Student: A histidine sits among the leucines and alanines of a mostly helical site on our target, the phospholipid transport system transporter-binding protein from Xanthomonadales.

The target sequence is: MSEVGTRIERVDAGRVRLGGRLGFHEAAAMAGRWRDFAADGGEIELDISGLQQVDSATLAVLLDWAARLRRAGGRLRLRGVPAGLVALAHLSDTEGLLGLEPSRGA

The starting nanobody is: EVQLVESGGRLVRTGGSLRLSCAASGFTIGNFGMGWFRQAPGKEREVVAAISRRRDKAWHADSVKGRFTISRDNAKNTVYLQMNSLKPEDTAVYYCAAFRYNSGSGVISEYWGQGTQVTVSS

The two are predicted to dock like this:
């Protein structure tokens, strides 16, 4: 079933889990959802292990959320990051903006 | 006009080797992270390998680690994927892609080639 959409589950104060897809079709609807997190302030742990596929739209939304939360006095911490998203962050030189620490080769 | 053109895809036997090339025109690859992606029939496109814009770090998917090597030659404006010990599971269309994040606008620029077919026969 290719039911699209991003599922958001608030696990507790400070922890949120995403499921489903967060791609081109979902990005506009999800862009403003950082406000749902920002009401608590502080560090928000976002578990994205349940995302079914990731692309540059996913990366762009997460970068935007991270930046907006920082401006609002909070901070985004990602958990369960798929290898594909790590690769895209590496490609875009944005690992540091998401708090990702890639292995140094060579 | 920005273009990425892949070449080198062909039919090879299991255990064989193949080198893909991706020539860029209309921009210099030195300002971009470069990657190879693949899409097998009926599957989602997946990243195979990536190399940072300054060649200081390469990343390879676990499924190809030790067999495939991404490299870049900025002077020739070209990216390569050396593929060794090929398996039928590596059969796919391989795409070259270039990525750059603009921190001012929040935009991720991405450019894609048209793809080159690699077929690995048993």
């Amino acid at each position: 079933m290719s039911e699209v959409g991003t599922r958001i589950e608030r696990v507790d104060a400070g922890r949120v889990r995403l499921g489903g897809r967060l791609g081109f079709h979902e990005a506009a609807a999800m862009a403003g959802r950082w406000r749902d997190f920002a009401a608590d302030g502080g560090e928000i742990e976002l578990d994205i292990s349940g995302l079914q596929q990731v692309d540059s739209a996913t990366l762009a939304v997460l970068l935007d959320w991270a930046a907006r939360l920082r401006r609002a006095g909070g901070r985004l911490r990602l958990r369960g990051v798929p290898a594909g998203l790590v690769a895209l962050a590496h490609l875009s030189d944005t690992e540091g903006l998401l708090g990702l620490e890639p292995s140094r080769g060579a | 006009e920005v273009q990425l053109v892949e070449s080198g895809g062909r039919l090879v036997r299991t255990g064989g080797s193949l080198r893909l090339s991706c020539a860029a025109s209309g921009f210099t690859i030195g300002n971009f992270g470069m990657g190879w992606f693949r899409q097998a029939p009926g599957k989602e496109r997946e990243v195979v390998a990536a190399i940072s814009r300054r060649r200081d770090k390469a990343w390879h998917a676990d499924s190809v680690k030790g067999r495939f090597t991404i490299s870049r030659d900025n002077a020739k404006n070209t990216v390569y994927l050396q593929m060794n010990s090929l398996k039928p599971e590596d059969t796919a269309v391989y795409y070259c892609a270039a990525f750059r994040y603009n921190s001012g606008s929040g935009v991720i620029s991405e450019y894609w080639g048209q793809g080159t077919q690699v077929t690995v026969s048993s």

How do they meet?

Tutor: Every structure and effect we discuss comes from a computed prediction of the interface, not from measurement. Numbering runs sequentially along each chain, with no antibody scheme.

That histidine, target His90, lies against Lys57 and Trp59 in the binder's CDR2 loop. Binder Phe37, Val47, Ala50 and Phe99 cover the target's Ala87, Leu88 and Leu91. In CDR3, Tyr101 and Ile108 meet more nonpolar surface. Binder Glu110 hydrogen-bonds to target Ser56, and binder Arg53 forms a salt bridge with target Asp93. This design is our reference until a mutant improves on it.

Student: I'm tempted to drop the mutant with p.Arg53Ser and p.Glu110Asp. Would I miss a better binder?

Tutor: No, drop it; predicted binding declines. Serine cannot form the salt bridge to target Asp93, and aspartate has less reach than glutamate toward target Ser56. The mutant has no reliable pose, and either replacement could be responsible.

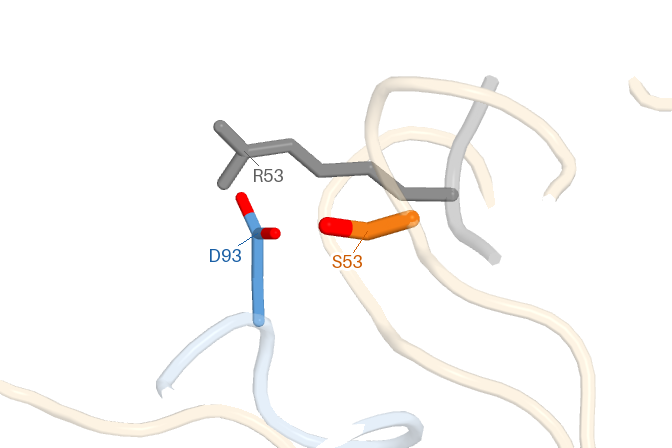
Binder p.Arg53Ser is shown near target Asp93, with the old side chain gray, the new one orange and the target blue. Here and below, any dashes link polar atoms that lie close in one sampled model; the description keeps to bonds found in a majority of the models.

Student: With p.Gly35Asp, is binding tightened or loosened?

Tutor: Greatly loosened, by the look of the prediction. Gly35, in CDR1, only grazes target Leu91. No dependable complex emerges, but I infer that aspartate forces bulk and charge into a tight, greasy space.

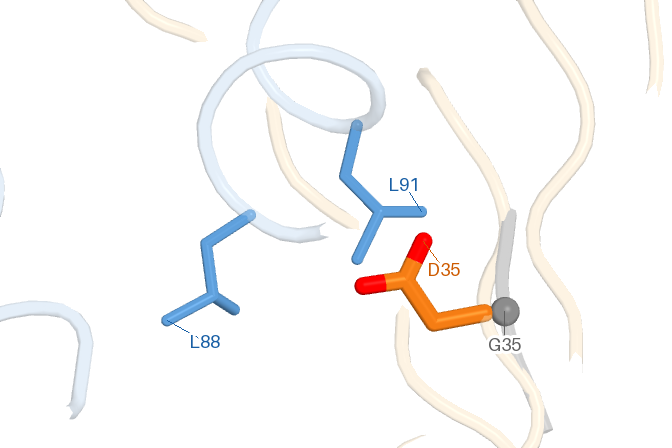
Binder p.Gly35Asp is laid onto the reference pose beside target Leu88 and Leu91.

Student: Are p.Gly33Asp and p.Ile108Leu together likely to make the binder stickier?

Tutor: No, it is predicted to be far less sticky. In the reference, CDR1 Gly33 skims target Leu91, while binder Ile108 rests on target Ser56, Leu59 and Ala60. Charge near a leucine could hurt, as could the altered branching at 108, but the mutant's placement is too uncertain to tell.

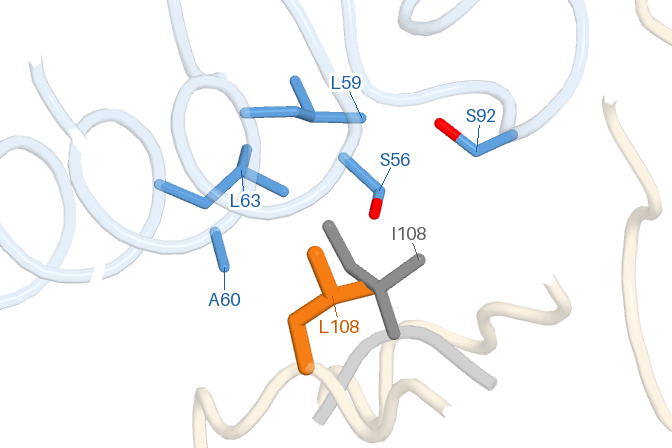
Binder p.Ile108Leu is shown with target Ser56, Leu59, Ala60, Leu63 and Ser92.

Student: Is p.Glu110Asn deleterious to binding?

Tutor: Yes, severely so in the prediction. Asparagine is shorter than glutamate and neutral, so it may fail to keep the hydrogen bond with target Ser56. That is an inference, since the new contacts are unresolved.

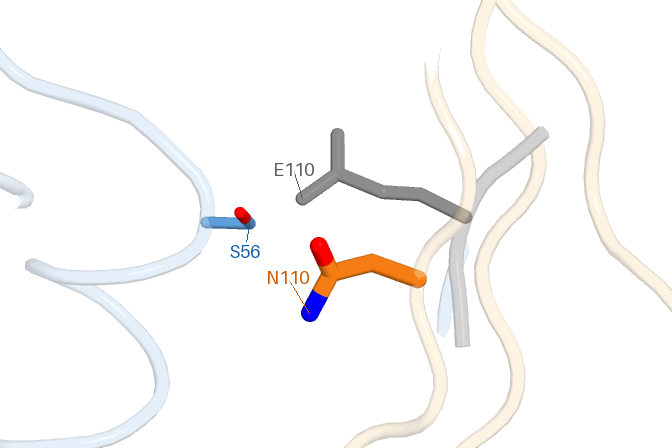
Binder p.Glu110Asn is shown with target Ser56.

Student: Would discarding the mutant with p.Lys57Phe and p.Trp59Tyr cost me a better binder?

Tutor: No, computed binding declines. Binder Lys57 lies against target His90, with backbone-mediated hydrogen bonds to it and to target Ser103. Binder Trp59 covers target Ala87 and His90. Changing both may disturb the fit around the histidine, though there is no trustworthy pose to confirm it.

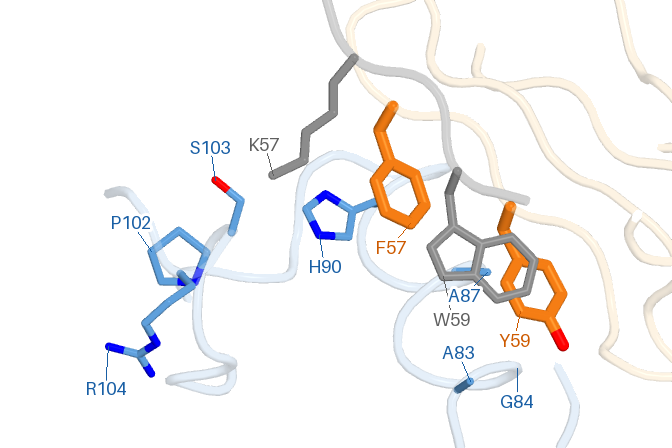
Binder p.Lys57Phe and p.Trp59Tyr are shown with target residues including Ala87, His90 and Ser103.

Student: Do p.Gly35Val and p.Tyr101His together tighten or loosen binding?

Tutor: They loosen it sharply, as modelled, leaving no clear pose. Valine may crowd target Leu91, while the smaller, more polar histidine may cover target Leu63, Thr94 and Leu97 less well than tyrosine. I cannot divide the blame.

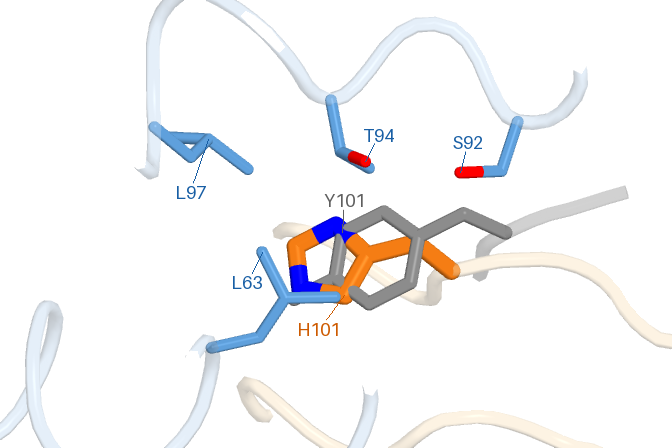
Binder p.Tyr101His is shown with target Leu63, Ser92, Thr94 and Leu97.

Student: Is p.Arg53Ser alone likely to make the binder stickier?

Tutor: No, predicted binding is about unchanged, so the reference stays. Ser53 makes no lasting contact, but binder Arg54 takes over the salt bridge to target Asp93, which probably compensates. This points toward p.Glu110Asp, alone or in combination, as the trouble in the earlier pair.

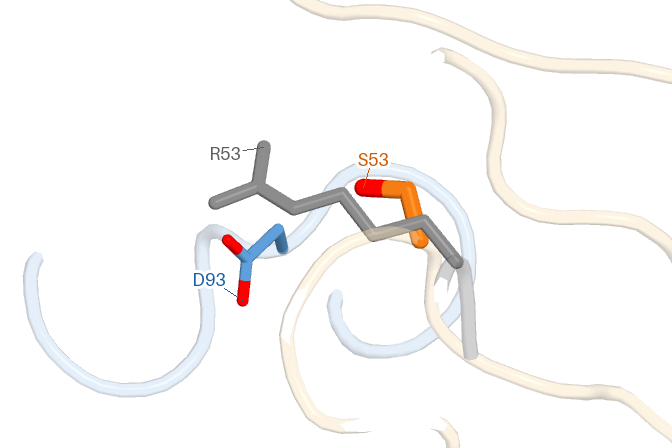
Binder p.Arg53Ser is shown with target Asp93.

Student: Is p.Glu110Ser deleterious?

Tutor: Yes, expected binding falls steeply, with no reliable pose. Serine can hydrogen-bond, but may not reach target Ser56. Aspartate, asparagine and serine are all shorter than glutamate, and the two neutral ones fare worst, suggesting that both reach and charge matter.

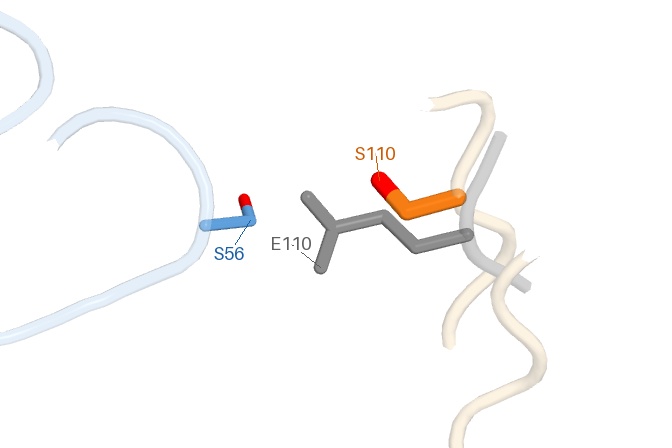
Binder p.Glu110Ser is shown with target Ser56.

Student: I'm tempted to drop the mutant with p.Ser52Asn and p.Ala58Pro. Would I miss a better binder?

Tutor: Yes, keep it; it is predicted to bind better. In CDR2, Ser52 only brushes target His90, whereas the larger asparagine settles against it. Position 58 hardly meets that histidine before or after, though proline may stiffen the backbone. Either could contribute, and both pass into the new reference.

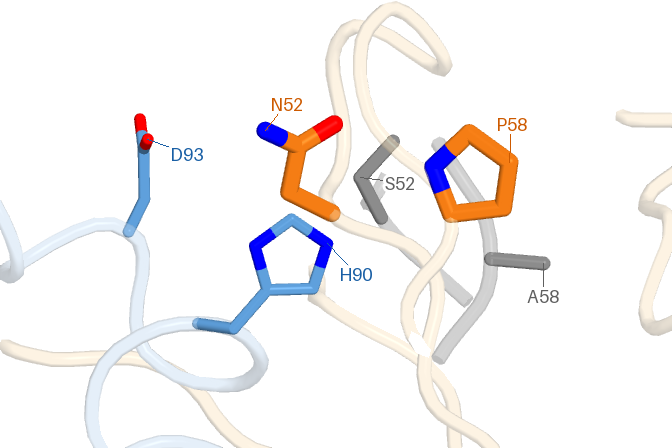
Binder p.Ser52Asn and p.Ala58Pro are shown with target His90 and Asp93.

Student: Against that reference, does p.Ile108Val tighten or loosen binding?

Tutor: It loosens it, by the look of the model. Valine keeps contact with target Ser56 and Ala60 but loses Leu59. Isoleucine's extra carbon apparently supplies useful nonpolar reach.

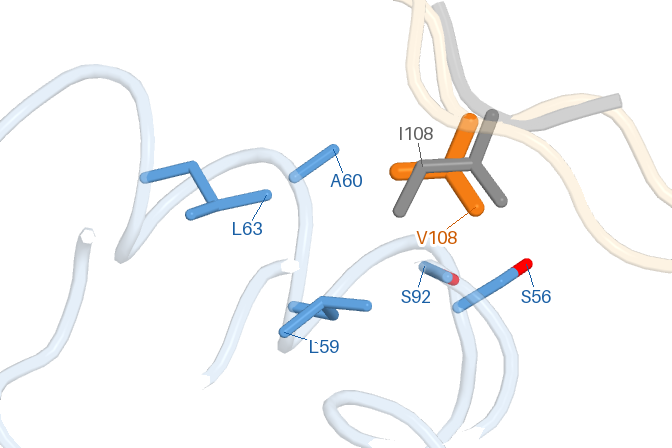
Binder p.Ile108Val is shown with target Ser56, Leu59, Ala60, Leu63 and Ser92.

Student: Is p.Phe99Leu likely to make the binder stickier?

Tutor: No, it is expected to be less sticky. Leucine still meets target Leu88 and Leu91 and even adds Ser92, so the contacts alone do not explain the loss. Perhaps the broad aromatic ring fills the space better.

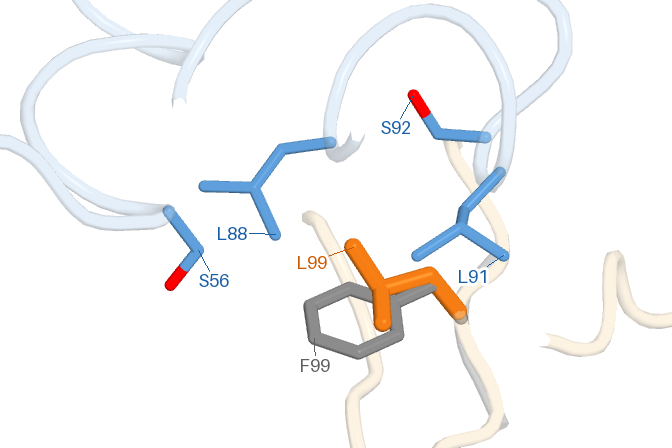
Binder p.Phe99Leu is shown with target Ser56, Leu88, Leu91 and Ser92.

Student: Is p.Arg100Val deleterious?

Tutor: No, it is predicted to be neutral. Neither side chain at this CDR3 position steadily engages the target, which probably explains the tolerance. The reference keeps arginine.

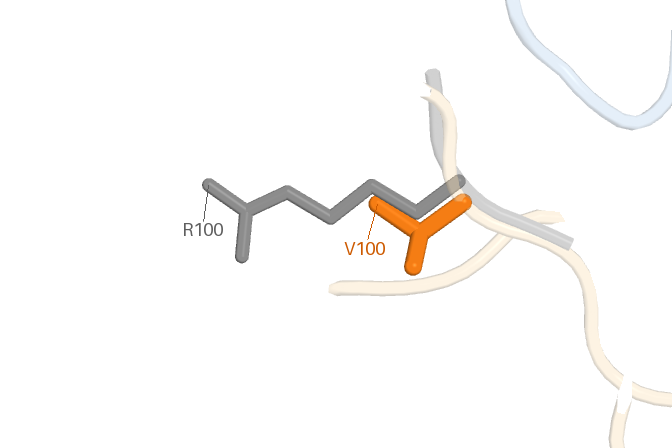
Binder p.Arg100Val is shown with no target residue close enough to draw.

Student: If I drop the mutant with p.Gly35Thr and p.Ile108Trp, do I lose a better binder?

Tutor: No, drop it; modelled binding declines drastically. Threonine adds bulk beside target Leu91, and tryptophan is much larger than the isoleucine lying on target Leu59 and Ala60. Crowding at either site is plausible, but no convincing pose emerges.

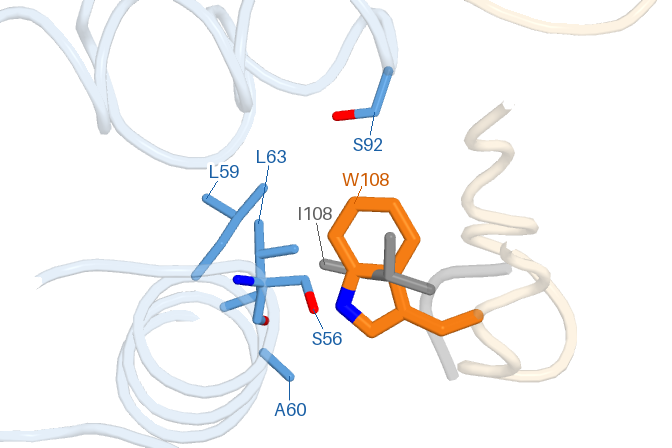
Binder p.Ile108Trp is shown with target Ser56, Leu59, Ala60, Leu63 and Ser92.

Student: With p.Arg54Tyr and p.Ile108Arg, is binding tightened or loosened?

Tutor: Much loosened, the prediction says. Binder Arg54 has no stable target partner in the reference, so I suspect the charge arriving at 108, beside target Leu59 and Ala60. With paired replacements and an uncertain pose, that remains a suspicion.

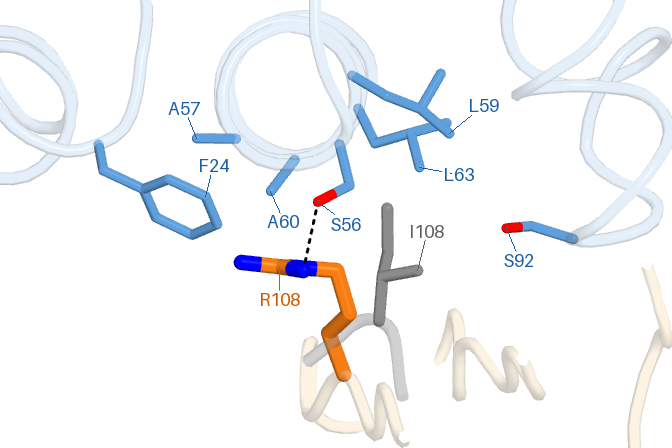
Binder p.Ile108Arg is shown with target residues including Phe24, Ser56, Leu59 and Ala60.

Student: Is p.Ser109Thr likely to make the binder stickier?

Tutor: No, computed binding is essentially unchanged. Although its CDR3 neighbors both touch the target, position 109 makes no persistent contact as serine or threonine. The replacement is not carried forward.

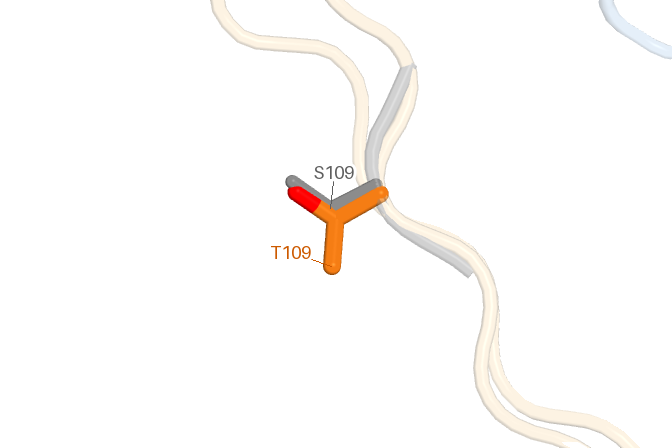
Binder p.Ser109Thr is shown with no target residue close enough to draw.

Student: Is the pair p.Tyr101Asn and p.Gly106Ala deleterious?

Tutor: Yes, predicted binding weakens. Binder Asn101 touches target Ser92 and Thr94, giving up tyrosine's contacts with Leu63 and Leu97. Binder Ala106 reaches target Leu63 and Asp64, where glycine only grazes Ala60.

Elsewhere, binder Glu44 gains contact with target Gln53, but binder Trp59 loses target His90 and binder Ile108 loses target Ala60. The gains apparently fail to repay the lost packing, though neither replacement is isolated.

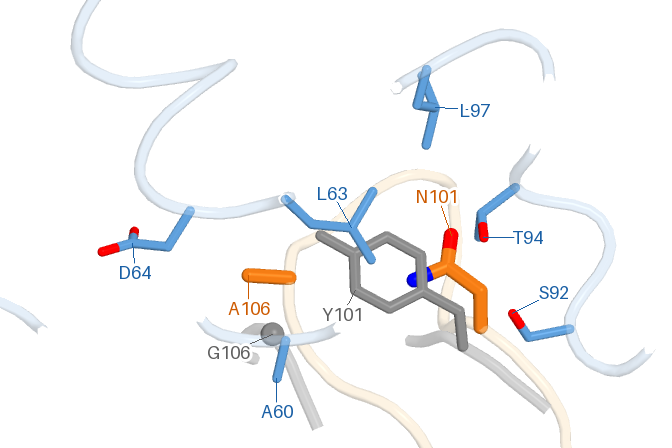
Binder p.Tyr101Asn and p.Gly106Ala are shown with target Ala60, Leu63, Asp64, Ser92, Thr94 and Leu97.

Student: I'm tempted to drop p.Met34Tyr. Would I miss a better binder?

Tutor: No, it is modelled to bind about the same, and methionine stays. Either residue at this CDR1 position only skims target Leu91, so the added ring presumably points away from the interface.

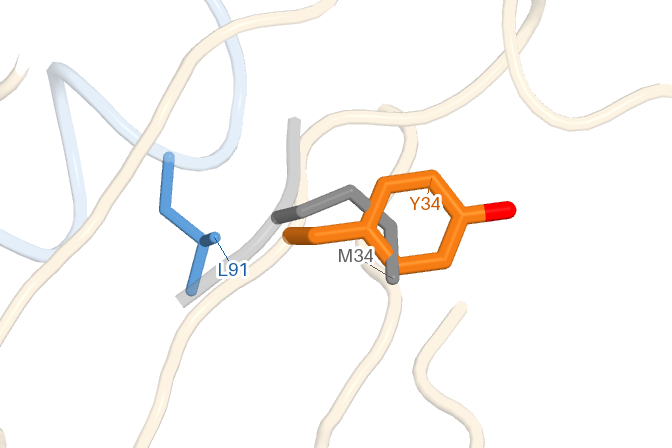
Binder p.Met34Tyr is shown with target Leu91.

Student: With p.Arg55Asn, is binding tightened or loosened?

Tutor: Tightened, according to the prediction, and this mutant becomes the reference. Neither residue at this CDR2 position holds a target contact. However, binder Asn52 gains a hydrogen bond to target Asp93, and binder framework Glu44 now touches and hydrogen-bonds to target Gln53. The benefit seems indirect, perhaps through a shift in how the loop and the whole nanobody sit.

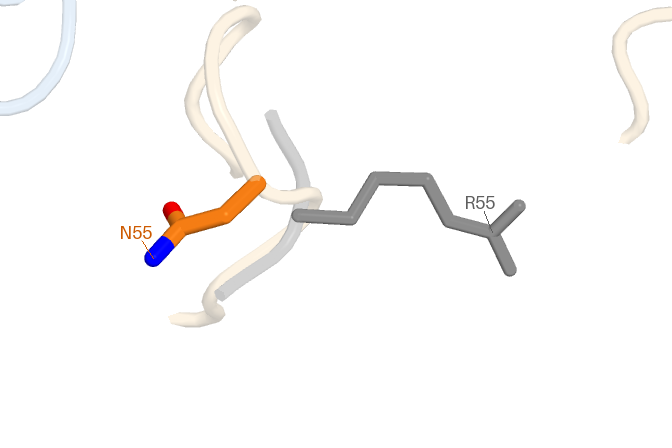
Binder p.Arg55Asn is shown with no target residue close enough to draw.

Student: Are p.Asn55Arg and p.Phe99Arg together likely to make the binder stickier?

Tutor: No, it is predicted to be far less sticky, with no dependable pose. The first replacement undoes the preceding gain. The second puts a charge where phenylalanine meets target Leu88 and Leu91, probably adding a penalty of its own.

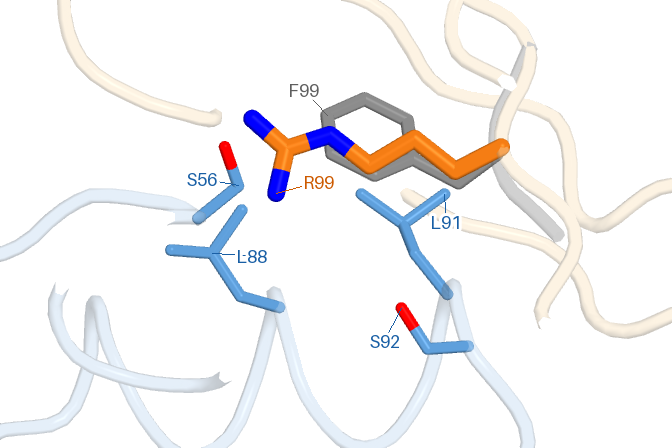
Binder p.Phe99Arg is laid onto the reference pose beside target Ser56, Leu88, Leu91 and Ser92.

Student: Which design comes out best overall?

Tutor: The one carrying p.Ser52Asn, p.Arg55Asn and p.Ala58Pro, all in CDR2. Its predicted binding is far better than the starting design's, although confidence in the modelled interface is only moderate.

Its sequence is: EVQLVESGGRLVRTGGSLRLSCAASGFTIGNFGMGWFRQAPGKEREVVAAINRRNDKPWHADSVKGRFTISRDNAKNTVYLQMNSLKPEDTAVYYCAAFRYNSGSGVISEYWGQGTQVTVSS

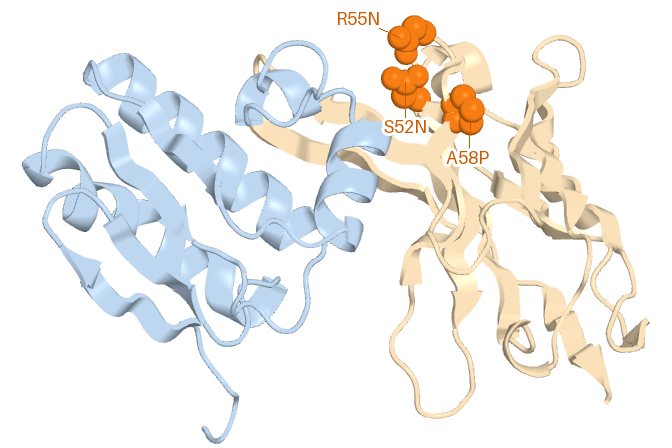
The final complex shows the target in pale blue and the binder in pale orange, with side chains that differ from the start as orange spheres.

Student: So what does this target want from a binder?

Tutor: The predictions favor well-fitted nonpolar cover for its leucines. That means aromatic Phe99 against target Leu88 and Leu91, Ile108 reaching target Leu59, and probably a large ring at binder 101 over target Leu63 and Leu97. Binder Phe37, Val47 and Ala50 complete that surface, though no mutant tests them.

They also favor the long, acidic Glu110 opposite target Ser56, and a CDR2 that surrounds target His90 with Asn52, Lys57 and Trp59 while offering an arginine to target Asp93. In that loop, Asn55 appears to help indirectly, and the evidence for Asn52 and Pro58 holds only for the pair.

The predictions argue against shortening binder Glu110, trimming Phe99 or Ile108, or bringing charge onto the leucine patch. Binder Gly35 is best left small, although only aspartate is tested there alone. The replacements at binder 34, 100 and 109 make little difference, so the favored approach is to preserve the nonpolar core and refine the loop beside the histidine.